# Side-chain swaps in a minibinder against (d)CMP kinase

The target, (d)CMP kinase: MIITISGLPGSGKTTVGRLVAKKLGLKFYSIGDLRGRMAMERGLTIDQLNEIGVKEEWTDREVDEYQKTLARKEDNFVIESRLGFHFIPDSIKIFLKVNLRTAAERIFKDQRPDEEKKANVEEILESMKKRIESDGKRYRKYYGIDNFMDGSHYDHVIDTTHLEINQVVEKIVNIAEKIRS

The starting minibinder: NEEDVERIKRRILELLKAIAEVDSDDEMQEFIRKIAKKISKINSKKVLQIYLESAKKFYRSLRDY

Modelled complex:
């Protein structure tokens, strides 16, 4: 059983994915964590790595090969991946939908107090919109995917806007248990 | 200066410890050890500031929500 979880920042995809994996006794993988490590190993911020990715395919290709290799060699895992539906088409494909302003508000509330200057909700929301547009251009260019948020790519779409983490986790666990039975 | 360099290094190490508390698997621990070794050899304040910003952003992404 392979579960792919996609979603935007602030949708809960990483936390939900980790908890679902724990409850089901599955391994957990995160493409977001992989990209964060890739950036730091190179002495770059994630934003700088993403800027390189606009011009150079290798940053996306390394992530793609990781996903393909993982799906070829392993079974019984949950992976947080925006394009997991594409690279692991036989997975249980889940999209965590969220209202963008609600997501920006969640990110705003989670900012560390040690930051002298904090982004406000409008700045976070605008940054998210720019990131979605940039990602959409890359996905169309490299993979022919017009809209990764289109529900037709997924087996299940869960709107997390008014749900707590535990409620989202239980919905996914119930889906998985029904399939295993 | 040397004091600023060491102060920035300590901040990076504190963030790496916080990262390890969120995700303690073997791959993450090896990554943290590699980064700590790299920054110990860096004397450029400018380069260390980039590592500091990278660590802050990575820590936030791990806790994404």
């Amino acid at each position: 059983m392979i579960i792919t979880i996609s979603g935007l920042p602030g949708s809960g995809k990483t936390t939900v994915g980790r908890l679902v994996a724990k409850k089901l006794g599955l391994k957990f993988y995160s493409i977001g964590d992989l990209r964060g490590r890739m950036a730091m190993e190179r002495g770059l911020t994630i934003d700088q790595l993403n800027e390189i990715g606009v011009k150079e395919e290798w940053t996306d290709r390394e992530v793609d090969e990781y996903q393909k290799t993982l799906a070829r060699k392993e079974d019984n895992f949950v992976i947080e991946s925006r394009l997991g539906f594409h690279f692991i088409p036989d997975s249980i494909k889940i999209f965590l939908k969220v209202n963008l302003r609600t997501a920006a508000e969640r990110i705003f509330k989670d900012q560390r107090p040690d930051e002298e200057k904090k982004a406000n909700v409008e700045e976070i929301l605008e940054s998210m919109k720019k990131r979605i547009e940039s990602d959409g251009k890359r996905y169309r260019k490299y993979y022919g995917i017009d809209n990764f948020m289109d529900g037709s790519h997924y087996d299940h779409v869960i709107d997390t806007t008014h749900l707590e983490i535990n409620q989202v986790v239980e919905k996914i666990v119930n889906i998985a248990e029904k399939i295993r039975s | 200066n040397e004091e600023d360099v060491e102060r920035i290094k300590r901040r990076i190490l504190e963030l790496l410890k916080a990262i390890a508390e969120v995700d303690s698997d073997d791959e993450m621990q090896e990554f943290i050890r590699k980064i700590a070794k790299k920054i110990s050899k860096i004397n450029s304040k400018k380069v260390l500031q980039i590592y500091l910003e990278s660590a802050k952003k990575f820590y936030r992404s791990l806790r994404d929500y």

All structures here are computed, and the effect of each swap is deduced from a model's assessment of the predicted interface, not from measurement.

## The binder's helices and C-terminal end

The first step is D64F. Binder D64, in helix 3, rests on target P9 and hydrogen-bonds to the backbone of G10. The calculation disfavors the swap. The phenylalanine touches target P9, G10 and I107, but the hydrogen bond disappears, and helix 3 loses contact with target L44 and I46. This glycine-rich loop probably suits a small polar group better than a ring.

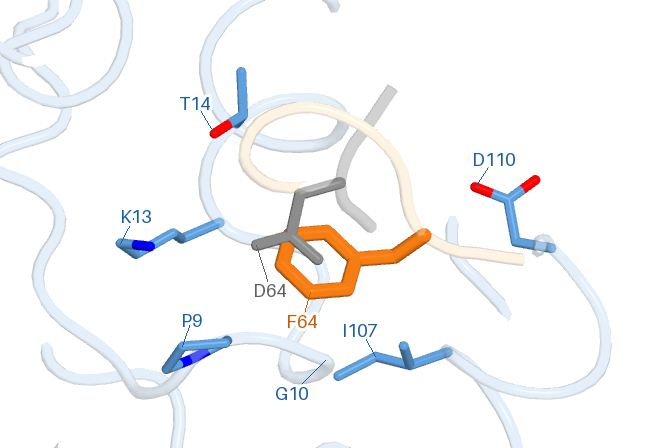
D64F beside target P9, G10 and I107, with the old side chain gray, the new one orange and target residues blue. Only one of the repeated predictions is pictured each time, with dashes for its possible hydrogen bonds; some don't hold up in repeat predictions, and the text doesn't count them.

The next step combines I35Y in helix 2 with Y51Q in helix 3. Binder I35 lies against target M40 and E41, and Y51 against M40 and G43. The pair is strongly disfavored. Y35 retains only M40, Q51 merely grazes its partners, and the salt bridge from binder K34 to target E41 is lost. Poorer packing around the methionine is a plausible cause, though neither swap is tested alone.

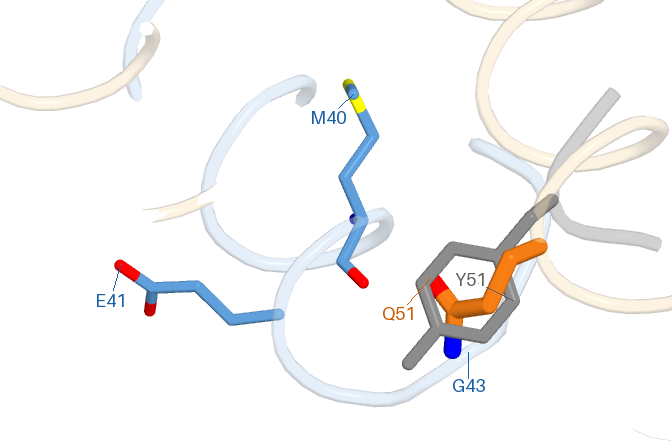
Y51Q near target M40, E41 and G43.

E27R and R63K alter two salt bridges, from binder E27 to target R37 and from binder R63 to target D110. The calculation is indifferent, and the starting design remains the current lead. Both bridges give way to hydrogen bonds, R27 with target Y66 and the backbone of K63 with target T15, so the gains may offset the losses.

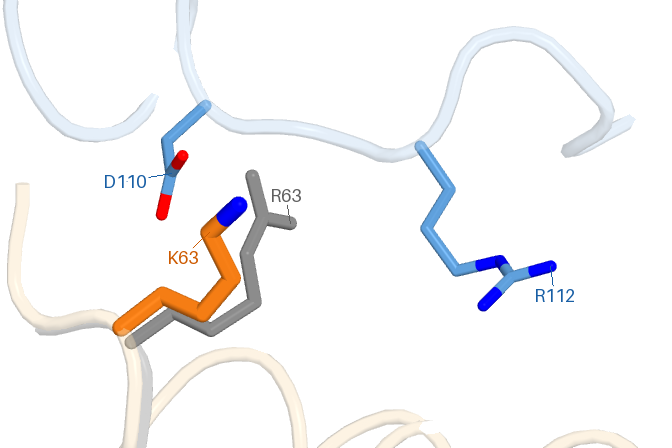
R63K with target D110 and R112.

S61H changes a helix 3 serine that only brushes target T14. This swap is favored and enters the current lead. The histidine fits against target T14, G32 and D33 and hydrogen-bonds to T14, S30 and D33. Its ring, which can both donate and accept hydrogen bonds, seems to fill a polar space beyond serine's reach.

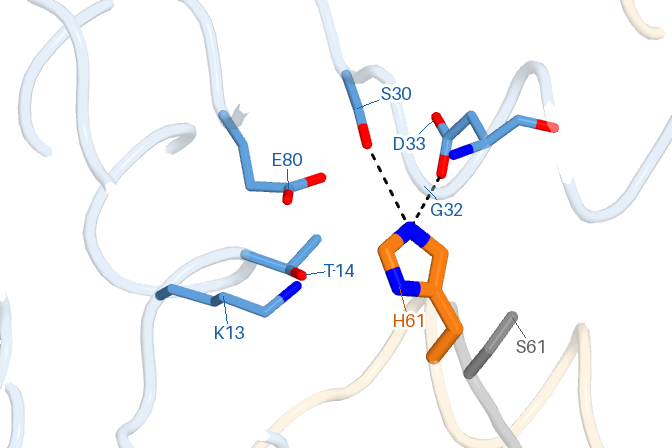
S61H among target T14, S30, G32 and D33.

D64Y replaces a binder aspartate that now hydrogen-bonds to the backbone of target G10, G12 and K13. The calculation disfavors it by a wide margin. The tyrosine reaches target I107, D110 and Q111, but of the earlier bonds only a backbone link to G10 remains, and helix 3 again leaves L44 and I46. Both aromatic swaps suggest that a ring cannot substitute for a compact carboxylate facing backbone amides.

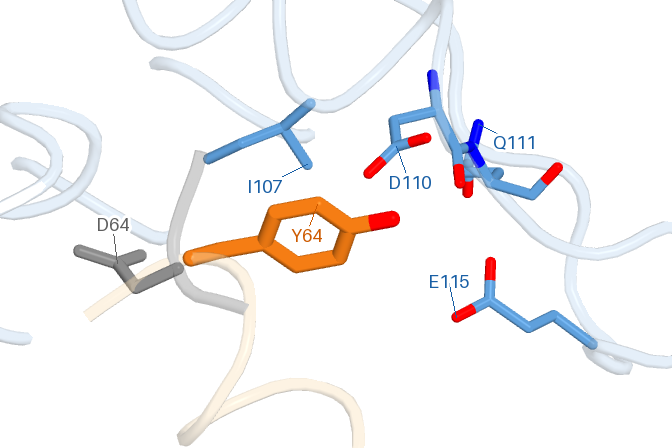
D64Y near target I107, D110 and Q111, with the old binder laid onto the new pose.

Y65Q changes the binder's terminal residue, which leans on target R106 and I165. The glutamine is favored and is carried forward. The pose shifts, and Q65 lies against target T14 and G32, hydrogen-bonding to T14 and D33. Binder D23 also gains a salt bridge with target R18. A neutral amide appears well suited to this polar site, although the whole rearrangement may contribute.

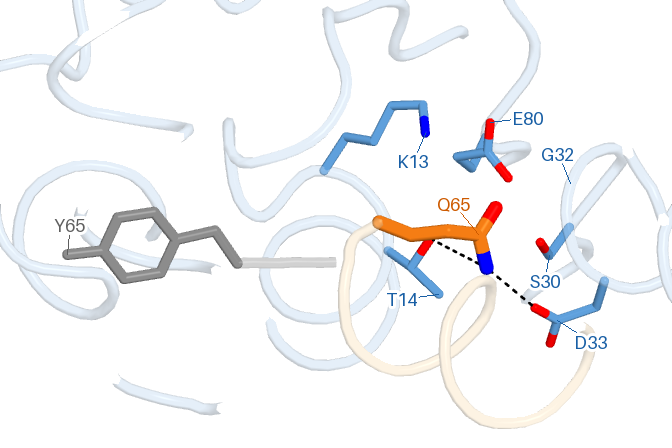
Y65Q by target T14, G32 and D33, with the old binder laid onto the new pose.

## Helices 2 and 3 along target residues 32 to 46

D26E lengthens an acidic side chain in binder helix 2 that has no stable target partner. The calculation registers essentially no change, and D26 stays. The glutamate finds no partner either, as expected away from the interface.

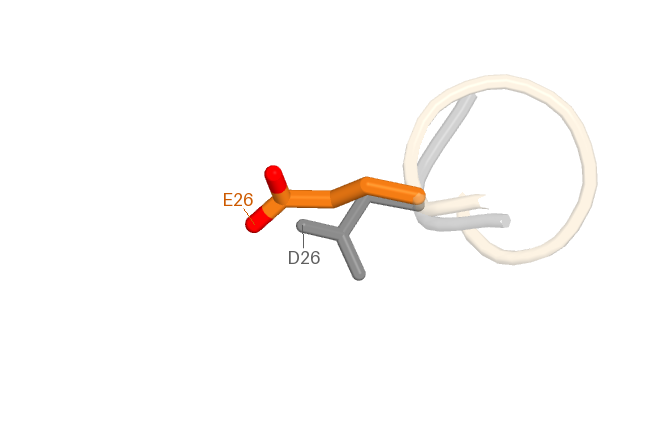
D26E, with no target residue close enough to draw.

The following step pairs K37P with I50R. Binder K37, in helix 2, makes no lasting target contact, while I50, in helix 3, touches target G43. The calculation favors the pair, and both join the current lead. P37 remains out of contact and R50 only skims target R42 and G43, so their own contacts do not explain the gain. Elsewhere, binder D25 forms a salt bridge with target R18, Y51 hydrogen-bonds to the backbone of target E41, and S54 meets target G43. The benefit may be indirect and cannot be assigned to either swap.

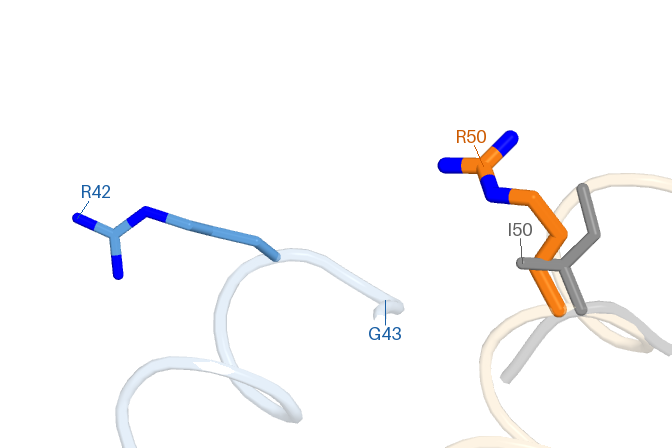
I50R beside target R42 and G43.

F58Y and H61R both fall in helix 3. Binder F58 covers target G36, R37 and M40, while H61 touches target G32 and I46 and hydrogen-bonds to the G32 backbone. Together they are heavily disfavored. Y58 gains a bond to the backbone of target D33 but leaves M40, and R61 gives up G32 and approaches the positive charge of target R131. Lost nonpolar packing, repulsion or both could be responsible.

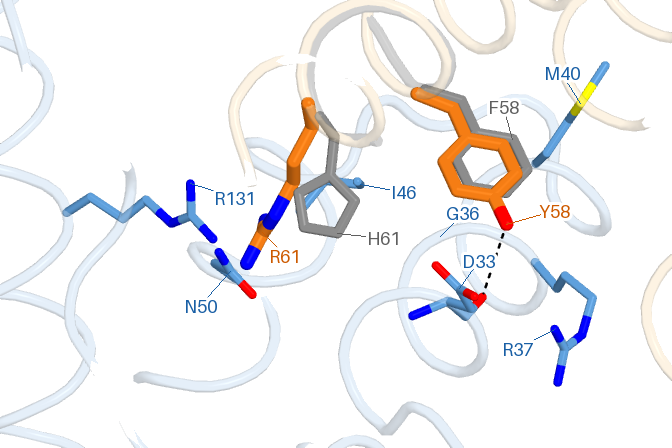
F58Y and H61R with target D33, G36, R37, M40, I46 and R131.

## Helix 1 and the flanks of the interface

I12R places a charge in helix 1, where binder I12 makes only glancing contact with target M40. The swap is sharply disfavored. The model cannot place this variant on the target with confidence, so its contacts offer no explanation. The isoleucine may help hold the binder's helices together, a role arginine would fill poorly.

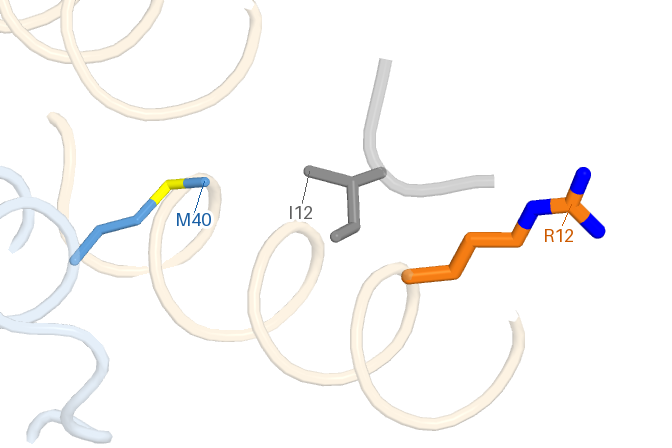
I12R near target M40, with the variant laid onto the earlier design's pose.

Y59H shortens a helix 3 residue that lies against target R112 and hydrogen-bonds to it. The outcome is about even, and the current lead keeps Y59. The histidine hardly reaches R112, which suggests that this contact contributes little.

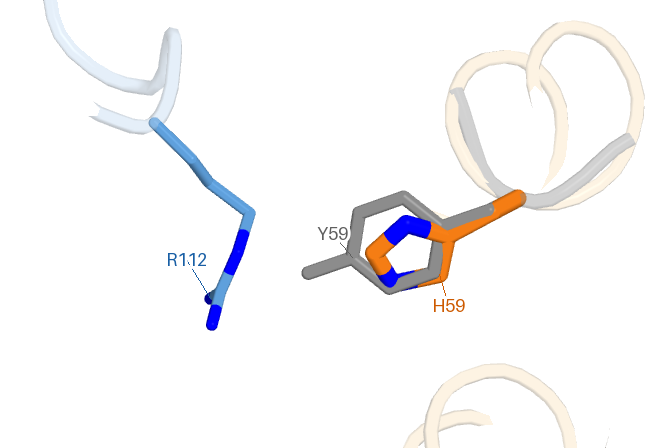
Y59H next to target R112.

In E27Y, the outgoing binder glutamate forms a salt bridge with target R37 and both touches and hydrogen-bonds to target Y66. The calculation disfavors the tyrosine. It trades these partners for packing against target Y29, and binder Y51 loses its bond to target E41. The earlier arginine at this position bonded to Y66 and was tolerated in a paired swap, so having some polar link here may matter more than charge.

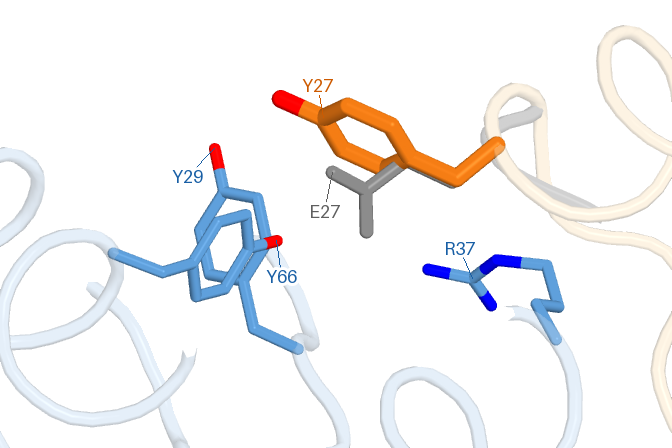
E27Y with target Y29, R37 and Y66.

## Helix 3 and the surroundings of target D33

K57Y and F58N change neighbors in helix 3. Binder K57 rests on target T45, and F58 on target G36, R37 and M40. This combination is strongly disfavored. The pose moves, with Y57 meeting target G36, I46 and R131, and N58 keeping only G36, to whose backbone it hydrogen-bonds. Both binder salt bridges to target R18 disappear. As with F58Y, position 58 leaves M40, which hints that phenylalanine matters, although both steps include a second swap.

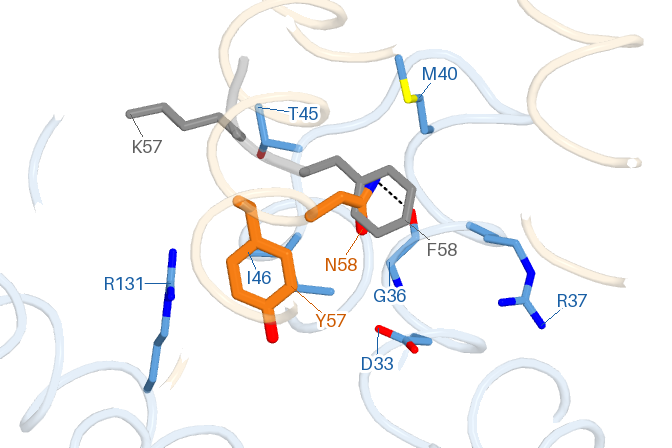
K57Y and F58N among target G36, R37, M40, T45, I46 and R131.

E53K reverses the charge of a helix 3 residue that scarcely meets target T45. The calculation shows no real preference, so E53 is retained. The lysine settles against T45 without forming a salt bridge, and charge seems unimportant beside this neutral residue.

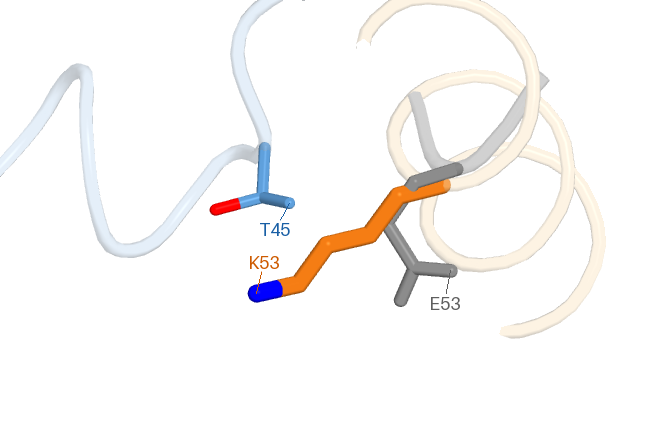
E53K beside target T45.

M28E concerns a methionine in binder helix 2 that lies along target R37. The calculation disfavors the swap. The glutamate keeps that contact and adds a salt bridge to R37, but it also sits near the negative charge of target D33, and binder Y51 and Y59 lose hydrogen bonds. With binder D23 and D25 already close to D33, another acid may cost more than its bridge returns.

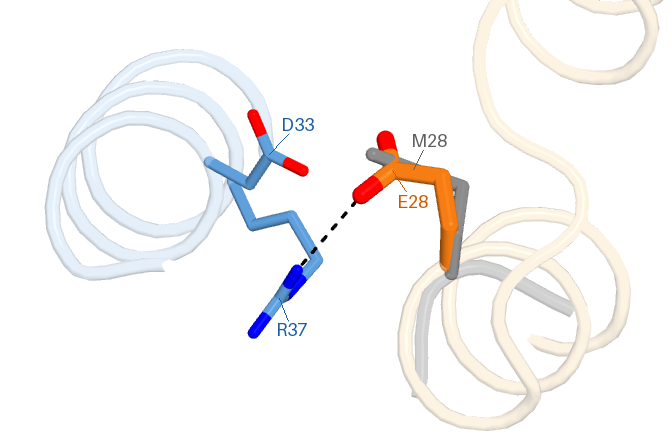
M28E with target D33 and R37.

Q65R replaces the binder glutamine that hydrogen-bonds to target T14 and D33 and touches G32. The arginine is disfavored by a large margin. It forms a salt bridge with D33 but loses the T14 bond and the G32 contact, and it comes near the positive charge of target R18. The site probably suits a compact neutral side chain better than a long cation or the original bulky tyrosine.

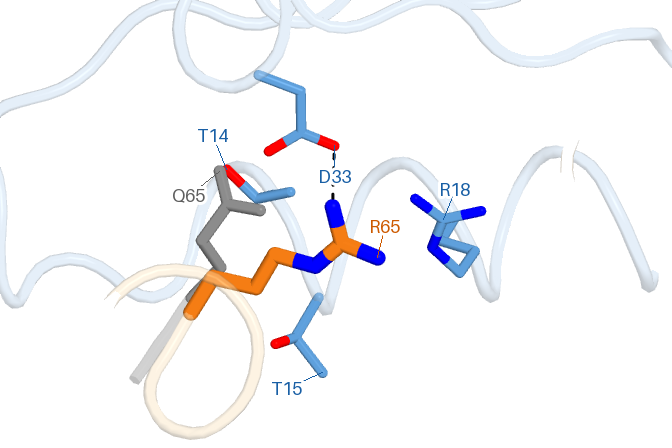
Q65R near target T14, R18 and D33, with the old binder laid onto the new pose.

## The resulting interface

The best design carries K37P, I50R, S61H and Y65Q. The calculation strongly favors it over the starting design and predicts its interface with confidence.

Its sequence: NEEDVERIKRRILELLKAIAEVDSDDEMQEFIRKIAPKISKINSKKVLQRYLESAKKFYRHLRDQ

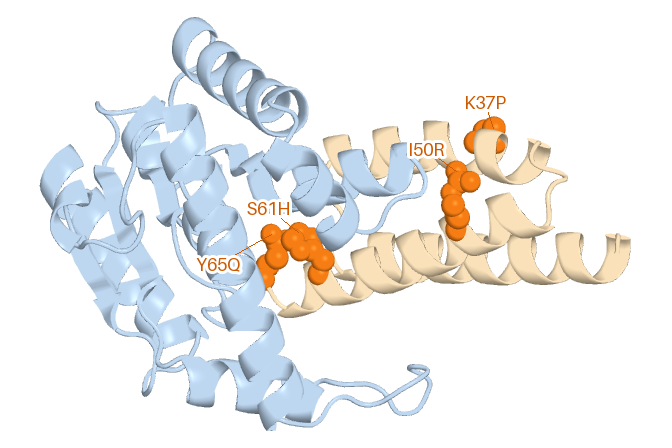
The whole final complex, with the target pale blue, the binder pale orange and the side chains that differ from the start as orange spheres.

The predictions favor a binder that combines nonpolar packing with closely fitted hydrogen bonds. Binder F31 and F58 cover target R37 and M40, with L16, S54 and A55 also meeting the methionine and Y51 holding the backbone of target E41. Around target T14, G32 and D33, the best-supported choices are histidine at binder position 61 and glutamine at 65, each favored as a single swap. Aspartate is preferred at 64, beside the target's glycine-rich loop. Binder D23, D25 and E27 pair with target R18 and R37, while positions 26, 53 and 59 tolerate the swaps tried.

The predictions argue against aromatic rings at binder positions 27 and 64, arginine at 12, and combinations that thin the packing on target M40. They also disfavor new charges that gain a salt bridge while approaching a like charge, as glutamate at 28 and arginine at 65 do near target D33.